A binder for this site on the Hpt domain-containing protein from a Calditrichota bacterium had to reconcile two kinds of chemistry. The target's helices displayed leucines and aromatic rings, which tend to be buried, among aspartates, glutamates and asparagines, which are costly to take out of water unless they receive a polar partner.

The target sequence: MGEVLNREELMARVDNDLELLGELIELYREDAPELLEQVRKAIEEHHGPNLKHYAHTLKGAVGNFCAQRAYELAYKLEKAGAENDFSTAAQDYQALVEELQRVEQALDGLASECAAGSSV

The starting design, a 67-residue minibinder: NDEDDDGPNSLYGRYAPRKMEKAERAMLESLRRRLAALGGDDSPEAIATAIRKALIVYQFFLNMLFN

Here is the predicted structure of the unmutated complex.
Amino acid sequence: MGEVLNREELMARVDNDLELLGELIELYREDAPELLEQVRKAIEEHHGPNLKHYAHTLKGAVGNFCAQRAYELAYKLEKAGAENDFSTAAQDYQALVEELQRVEQALDGLASECAAGSSV
Amino acid sequence: NDEDDDGPNSLYGRYAPRKMEKAERAMLESLRRRLAALGGDDSPEAIATAIRKALIVYQFFLNMLFN
């Protein structure tokens, strides 16, 4: 959890507004499952352009939450797609899935603080 | 080469315009909720804050498209 995301940087980006953070988390949750499935499919199909595109979108999403490890894994997959080099893509995808689970747990903790802070 | 516009089924045609529309909708939904939460408080500072935070939602999506 300590290095899953930079909590201080994230809170500064959302102006210490936990309700805003909660809104961003909900929007991420709406998109993330499809993005991740499209990455999986692109790897399975060896579809470089799709892998590049969907990994890029995931990279931006996790970068918005200051999640450095997830960002690096998504970036590695984006480069794999751009280069049509799938030699480590399955391993990187599995690592990304695991890291995104850690990111989701960290975000859930922060979102709970938002709901408690705005309770009325 | 992808200089050719492949029409609505190209990666660009499928994803970039729809992500922009989604970003605008998310921003407007956030703004609507924040104005409703003011409960009729129409002070300039409260409204400006609601607008600024809705714009953060929009910027979030722009980073996904361009970074």
């Amino acid at each position: 959890m300590g290095e899953v995301l930079n909590r201080e940087e994230l809170m500064a980006r959302v102006d210490n507004d936990l309700e805003l953070l909660g809104e961003l988390i909900e929007l991420y949750r709406e998109d993330a499952p499809e993005l991740l499935e499209q990455v999986r499919k692109a790897i399975e199909e060896h579809h470089g352009p799709n892998l590049k595109h969907y990994a890029h979108t995931l990279k931006g999403a996790v970068g918005n939450f200051c999640a450095q490890r997830a960002y690096e894994l998504a970036y590695k997959l984006e480069k794999a797609g751009a280069e049509n080099d799938f030699s480590t893509a399955a391993q990187d995808y599995q690592a990304l899935v695991e890291e995104l689970q850690r990111v989701e747990q960290a975000l859930d903790g922060l979102a709970s603080e938002c709901a408690a802070g705005s309770s009325v | 080469n992808d200089e050719d516009d492949d029409g609505p089924n190209s990666l660009y045609g499928r994803y970039a315009p729809r992500k922009m529309e989604k970003a605008e909708r998310a921003m407007l939904e956030s703004l609507r909720r924040r104005l409703a939460a003011l409960g009729g408080d129409d002070s300039p500072e409260a409204i400006a804050t609601a607008i600024r935070k809705a714009l953060i939602v929009y910027q979030f999506f722009l980073n996904m498209l361009f970074n």

Every structure described here, and every gain or loss, was a computational estimate rather than a measurement.

The starting binder met the target with two helices. From the first, Lys22 formed a salt bridge with target Asp31, and Arg34 paired with target Asp17 and Glu23. From the second, Ile56, Val57, Phe60 and Phe61 covered a patch made of target Leu20, Leu24 and Leu27, while Met64 lay against target Thr57 and Ala61. A script chose the mutations, and each variant was compared with the best design so far, called the reference.

The first variant combined arginine 14 to methionine, arginine 34 to tryptophan, phenylalanine 61 to leucine and methionine 64 to leucine, and was disfavored by the calculation. It could not be placed reliably on the target. The mutations removed the charge of binder Arg34 and reshaped the packing residues at 61 and 64, any of which might have mattered.

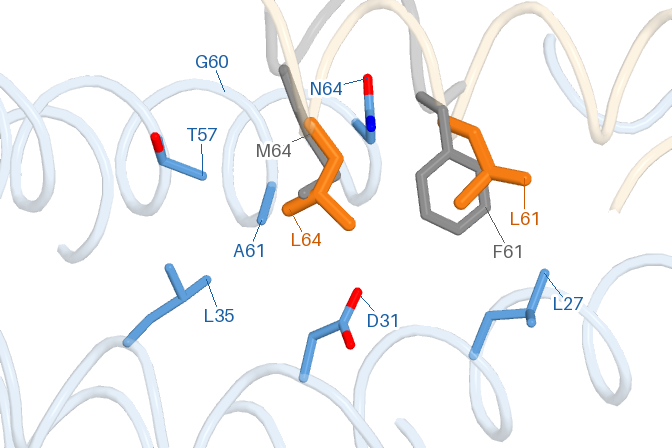
Methionine 64 to leucine and phenylalanine 61 to leucine, with old side chains in gray, new ones in orange, and target residues including Leu27, Thr57 and Ala61 in blue. Only one of the repeated predictions is pictured each time, with dashes for its possible hydrogen bonds; the text follows the consensus of the predictions, so the two can differ.

Tyrosine 15 to asparagine, arginine 34 to valine, lysine 53 to tryptophan and phenylalanine 60 to asparagine were strongly disfavored as a set. Again no trustworthy binding geometry emerged. Giving up the salt bridges of binder Arg34 and Lys53, along with the ring that covered target Leu24, plausibly left too little to hold the binder in position.

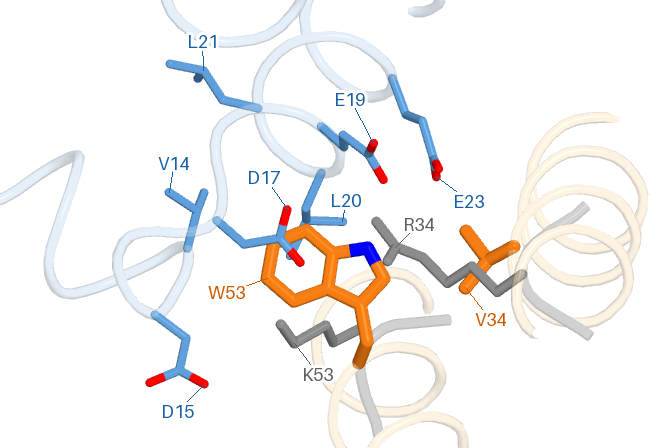
Lysine 53 to tryptophan and arginine 34 to valine, laid onto the earlier design's pose near target Asp17, Leu20 and Glu23.

The calculation favored phenylalanine 60 to tyrosine, made alone. The ring kept its packing against target Leu24 and Asn64 and now also reached Leu27 and Tyr28. Tyrosine differs from phenylalanine only by a hydroxyl, and the new residue hydrogen-bonded to target Asp31 and the backbone of Tyr28. Satisfying polar groups beside a nonpolar patch apparently outweighed some packing lost at binder positions 26, 34 and 57. This variant became the reference.

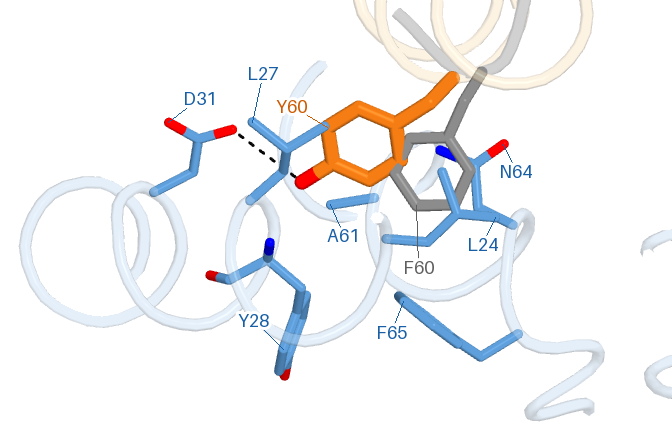
Phenylalanine 60 to tyrosine among target Leu24, Leu27, Tyr28, Asp31 and Asn64.

Alanine 26 to valine with lysine 53 to histidine was also favored, and both were carried forward. The larger Val26 reached target Leu27, which alanine had stopped touching. Binder His53 stayed against target Asp15, Asp17 and Leu20, exchanging lysine's salt bridge to Asp17 for a hydrogen bond to Asp15. Binder Arg34 lost its bridge to target Asp17 too, so pairing with that charge seemed dispensable. Either mutation could have supplied the gain.

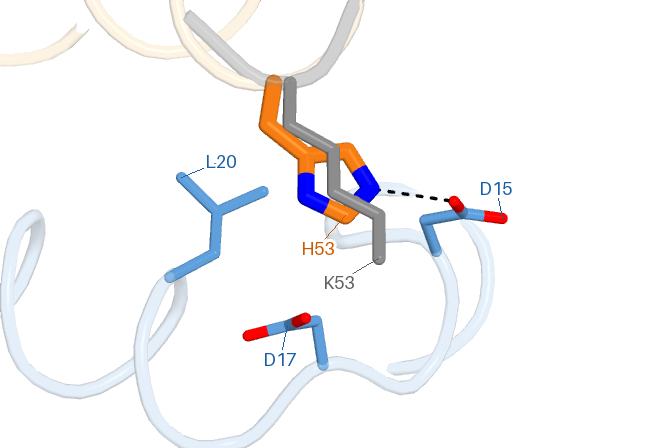
Lysine 53 to histidine beside target Asp15, Asp17 and Leu20.

Histidine 53 to lysine and tyrosine 60 to phenylalanine, both returns to starting residues, were heavily disfavored. Lys53 recovered the salt bridge to target Asp17 but gave up the hydrogen bond to Asp15, and Phe60 could not bond to target Tyr28 or Asp31. Binder Arg52 also lost its bridge to target Asp15. The result suggested that these polar links mattered, without separating their contributions.

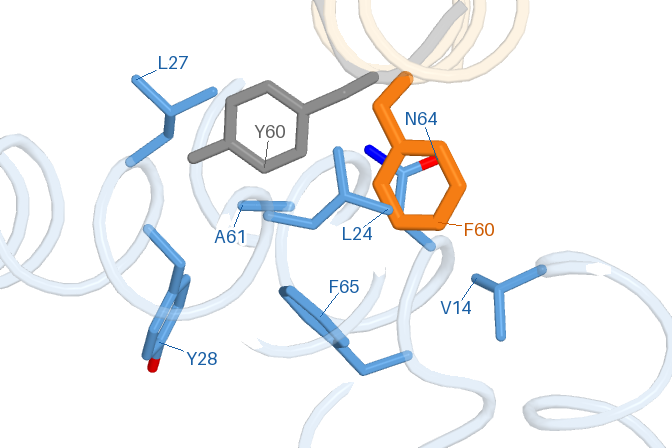
Tyrosine 60 to phenylalanine with target Leu24, Leu27, Tyr28 and Asn64.

Next came lysine 22 to aspartate and arginine 34 to tyrosine, which the calculation disfavored. Asp22 made no lasting contact where lysine had paired with target Asp31, and Tyr34 offered target Glu23 a hydrogen bond in place of a salt bridge. Removing positive charge opposite an acidic surface probably cost more than binder Tyr12 gained through new contacts with target His53, Tyr54 and Thr57.

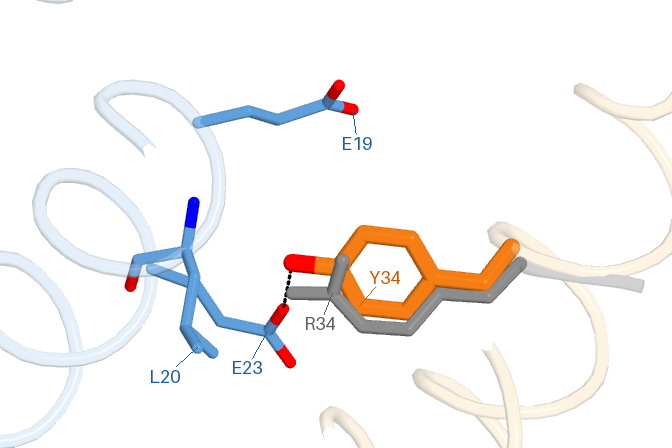
Arginine 34 to tyrosine near target Glu19, Leu20 and Glu23.

A variant carrying lysine 19 to tryptophan, glutamine 59 to tyrosine, tyrosine 60 to phenylalanine and phenylalanine 61 to tyrosine was strongly disfavored. Trp19 traded a hydrogen bond to target His53 for packing against Leu35 and Thr57, and Tyr59 found no stable partner. Phe60 again lacked the bonds to target Tyr28 and Asp31. Although binder Tyr61 picked up the bond to Asp31, a hydroxyl on the neighboring ring did not appear to compensate in this combination.

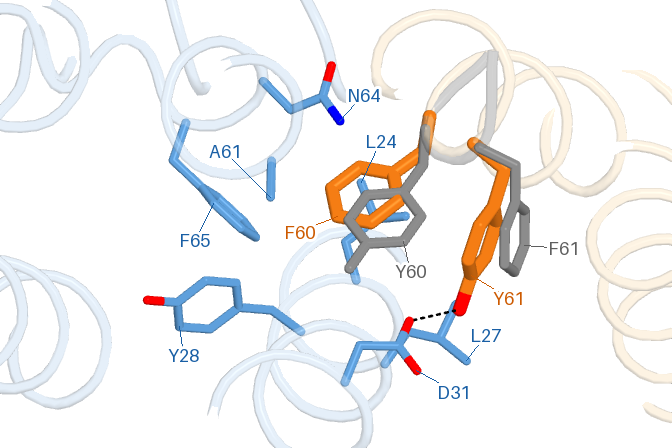
Tyrosine 60 to phenylalanine and phenylalanine 61 to tyrosine, with target Leu24, Leu27, Tyr28 and Asp31.

The calculation disfavored proline 8 to glutamate, threonine 49 to alanine and valine 57 to isoleucine. Binder positions 8 and 49 had no persistent target contact before or after. Ile57 kept valine's contact with target Glu23 and added Leu20, while binder His53 gained a hydrogen bond to target Asp17. The contacts did not explain this loss.

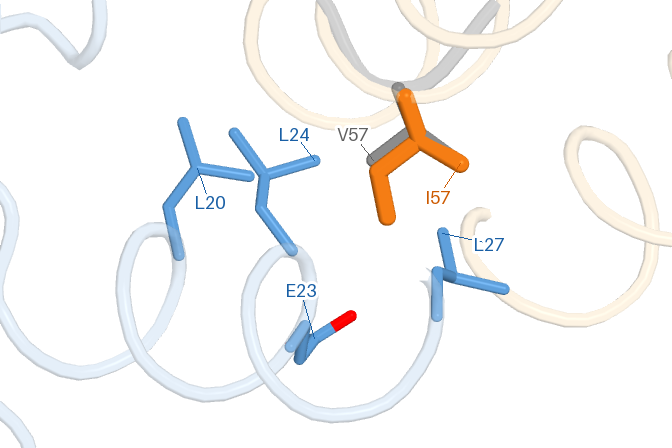
Valine 57 to isoleucine facing target Leu20, Glu23, Leu24 and Leu27.

Isoleucine 56 to leucine together with methionine 64 to tryptophan was disfavored by a wide margin, and the binder's placement became uncertain. Ile56 had rested on target Leu20, and Met64 had fitted against target Asp31, Thr57, Gly60 and Ala61. A rigid indole may have been too bulky where flexible methionine lay close to the target helix, though the altered branching at 56 could also have contributed.

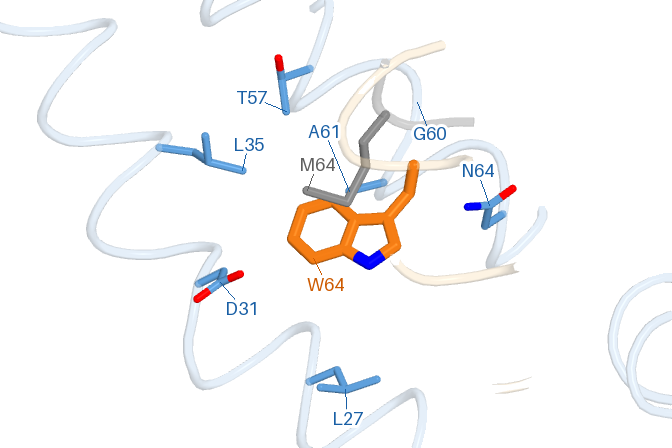
Methionine 64 to tryptophan near target Asp31, Thr57, Gly60 and Ala61.

Leucine 11 to glutamate, tyrosine 15 to serine, alanine 16 to asparagine and proline 17 to alanine were favored together and entered the reference. The new residues did little directly, with Ser15 and Asn16 only grazing target His53. The unchanged binder Tyr12, however, now packed against target Pro49 and hydrogen-bonded to Asn50. Proline often distorts helices, so its removal may have let this stretch settle against the target, but no variant tested that alone.

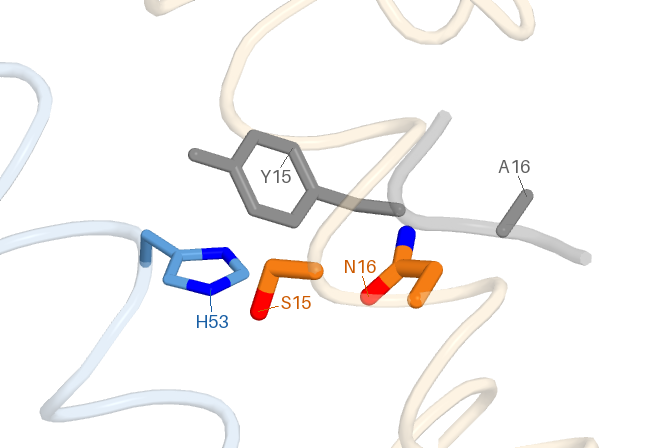
Tyrosine 15 to serine and alanine 16 to asparagine beside target His53.

The combination of glutamate 3 to serine, serine 30 to lysine, arginine 52 to lysine and phenylalanine 66 to leucine was disfavored. Lys52 preserved the salt bridge to target Asp15, and little changed at binder positions 3 and 66. A likelier source of trouble was target Glu23: binder Lys30 merely leaned on it where serine had hydrogen-bonded, and binder Arg33 lost its salt bridge to it.

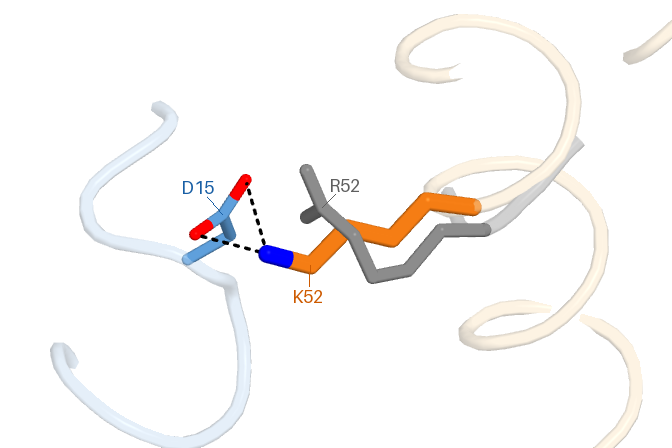
Arginine 52 to lysine opposite target Asp15.

Tyrosine 12 to proline with aspartate 42 to threonine was likewise disfavored by the calculation. Binder position 42, in a loop, engaged the target in neither form. Pro12 kept none of tyrosine's contacts with target Pro49, Asn50 and His53, and binder Lys22 lost a bridge to target Glu30. Those losses, perhaps with proline's strain on the helix, offered a reasonable explanation.

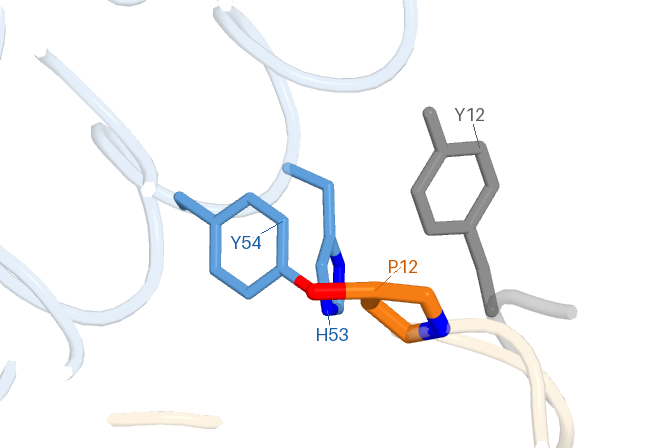
Tyrosine 12 to proline near target His53 and Tyr54, with the old binder laid onto the new pose.

Glutamate 11 to asparagine, serine 15 to histidine and arginine 33 to lysine gave a disfavored variant. Asn11 made no regular contact, and His15 only brushed target Tyr54. The clearest change was that Lys33, despite its positive charge, did not keep arginine's salt bridge to target Glu23. Arginine's longer reach and broader charged group may have been needed there.

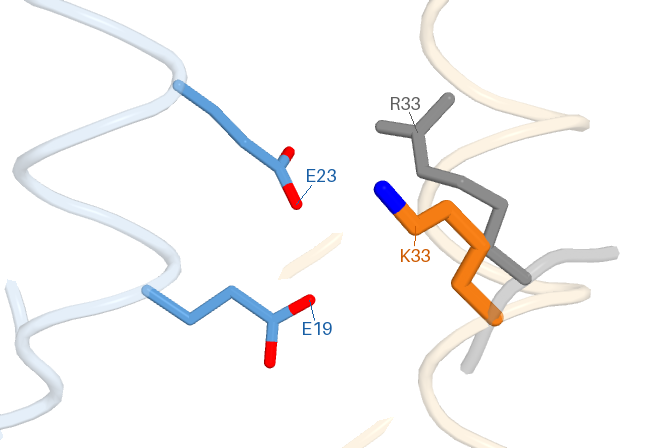
Arginine 33 to lysine near target Glu19 and Glu23.

On its own, tyrosine 60 to tryptophan was strongly disfavored. The indole packed against target Leu24, Asn64 and Phe65, much as phenylalanine had, and lost the contacts with Leu27, Tyr28 and Asp31. Since both a smaller and a larger aromatic fared worse as single changes, tyrosine's advantage most likely came from the placement of its hydroxyl.

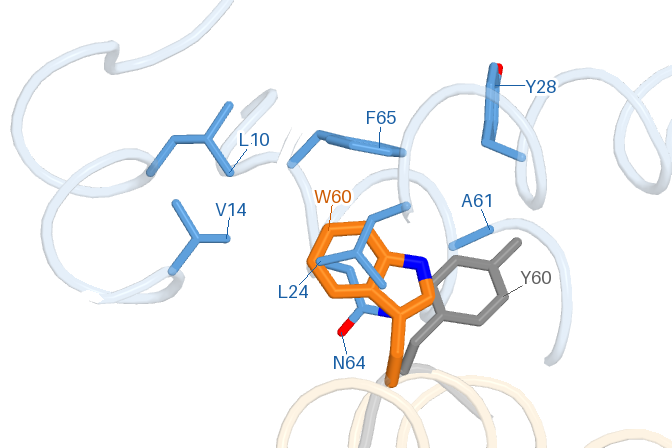
Tyrosine 60 to tryptophan among target Leu24, Tyr28, Asn64 and Phe65.

The calculation favored aspartate 5 to glutamate, tyrosine 12 to glutamine and lysine 19 to leucine, making this variant the reference. Unlike proline, Gln12 retained packing with target Pro49 and His53 and a hydrogen bond to Asn50. Glu5 had no settled contact, and Leu19, like the lysine before it, only skimmed target Thr57. Nearby, binder Glu11 gained a hydrogen bond to target Tyr54, as did binder Ser15 to target His53, although binder Ser30 lost its bond to target Glu23. The slimmer glutamine may have let its neighbors approach more closely.

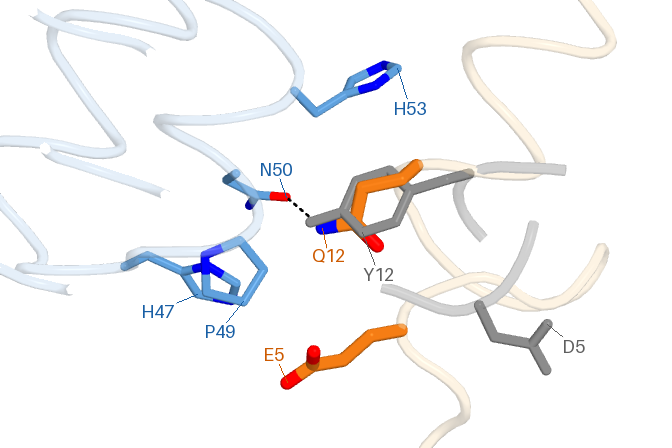
Tyrosine 12 to glutamine and aspartate 5 to glutamate, with target His47, Pro49, Asn50 and His53.

Glutamate 11 to lysine, glutamine 12 to phenylalanine, lysine 22 to tyrosine and phenylalanine 61 to leucine were sharply disfavored. Lys11 paired with target Asp31 instead of Tyr54, Phe12 moved onto target Asp31, Glu34, Leu35 and Thr57, and binder Ser15 let go of target His53 and Tyr54. Meanwhile Tyr22 lost the salt bridges to target Glu30 and Asp31, and Leu61 no longer reached target Leu27. The first helix seemed to have shifted, making new contacts that did not repay the old ones.

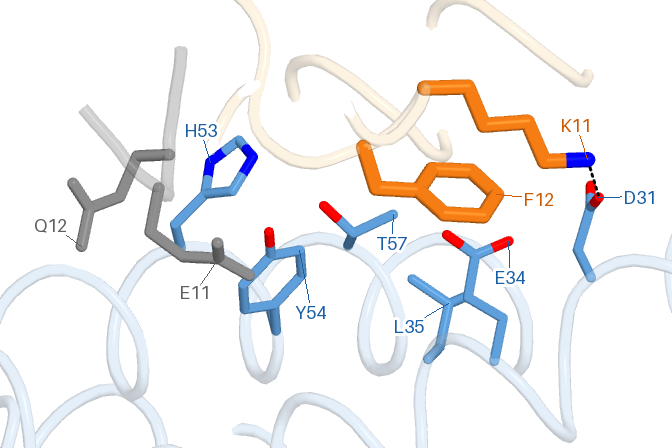
Glutamine 12 to phenylalanine and glutamate 11 to lysine near target Asp31, Leu35, His53 and Tyr54, with the old binder laid onto the new pose.

The best design overall was the variant that introduced Glu5, Gln12 and Leu19, having inherited Glu11, Ser15, Asn16, Ala17, Val26, His53 and Tyr60. It was strongly favored over the start, and its interface was predicted with confidence.

Its sequence: NDEDEDGPNSEQGRSNARLMEKAERVMLESLRRRLAALGGDDSPEAIATAIRHALIVYQYFLNMLFN

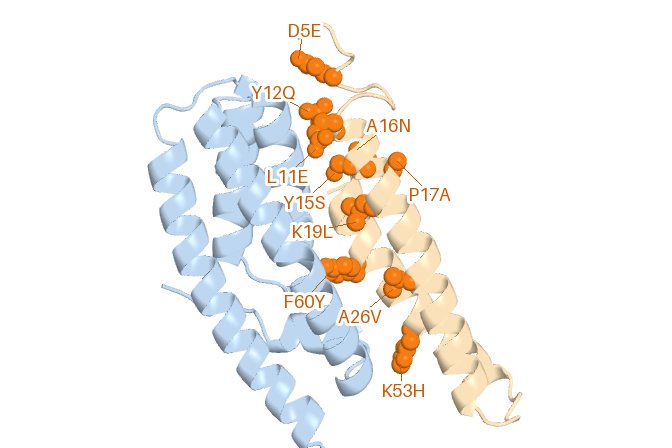
The whole final complex, with the target in pale blue, the binder in pale orange and side chains that differ from the start as orange spheres.

Against this target, the predictions most clearly favored tyrosine at binder position 60, with its ring on the leucine patch and its hydroxyl able to reach target Asp31 and the Tyr28 backbone. Around it, the preferred design had nonpolar side chains: Val26 and Phe61 on target Leu27, Ile56 on target Leu20, and a flexible Met64 over target Gly60 and Ala61. The acidic rim was met by binder Lys22 at target Glu30 and Asp31, binder Arg33 and Arg34 at target Glu23, and binder Arg52 and His53 at target Asp15. Polar residues at binder positions 11, 12 and 15 extended the interface to target Asn50, His53 and Tyr54.

The predictions argued against phenylalanine or tryptophan at binder position 60. Less certainly, because these mutations came in groups, they also argued against losing the positive charge at 22 or 34, and against lysine at 33, proline at 12, leucine at 61 and a bulky ring at 64. What they favored was a binder that covered the leucines with closely fitting side chains while giving the surrounding polar groups well-placed partners.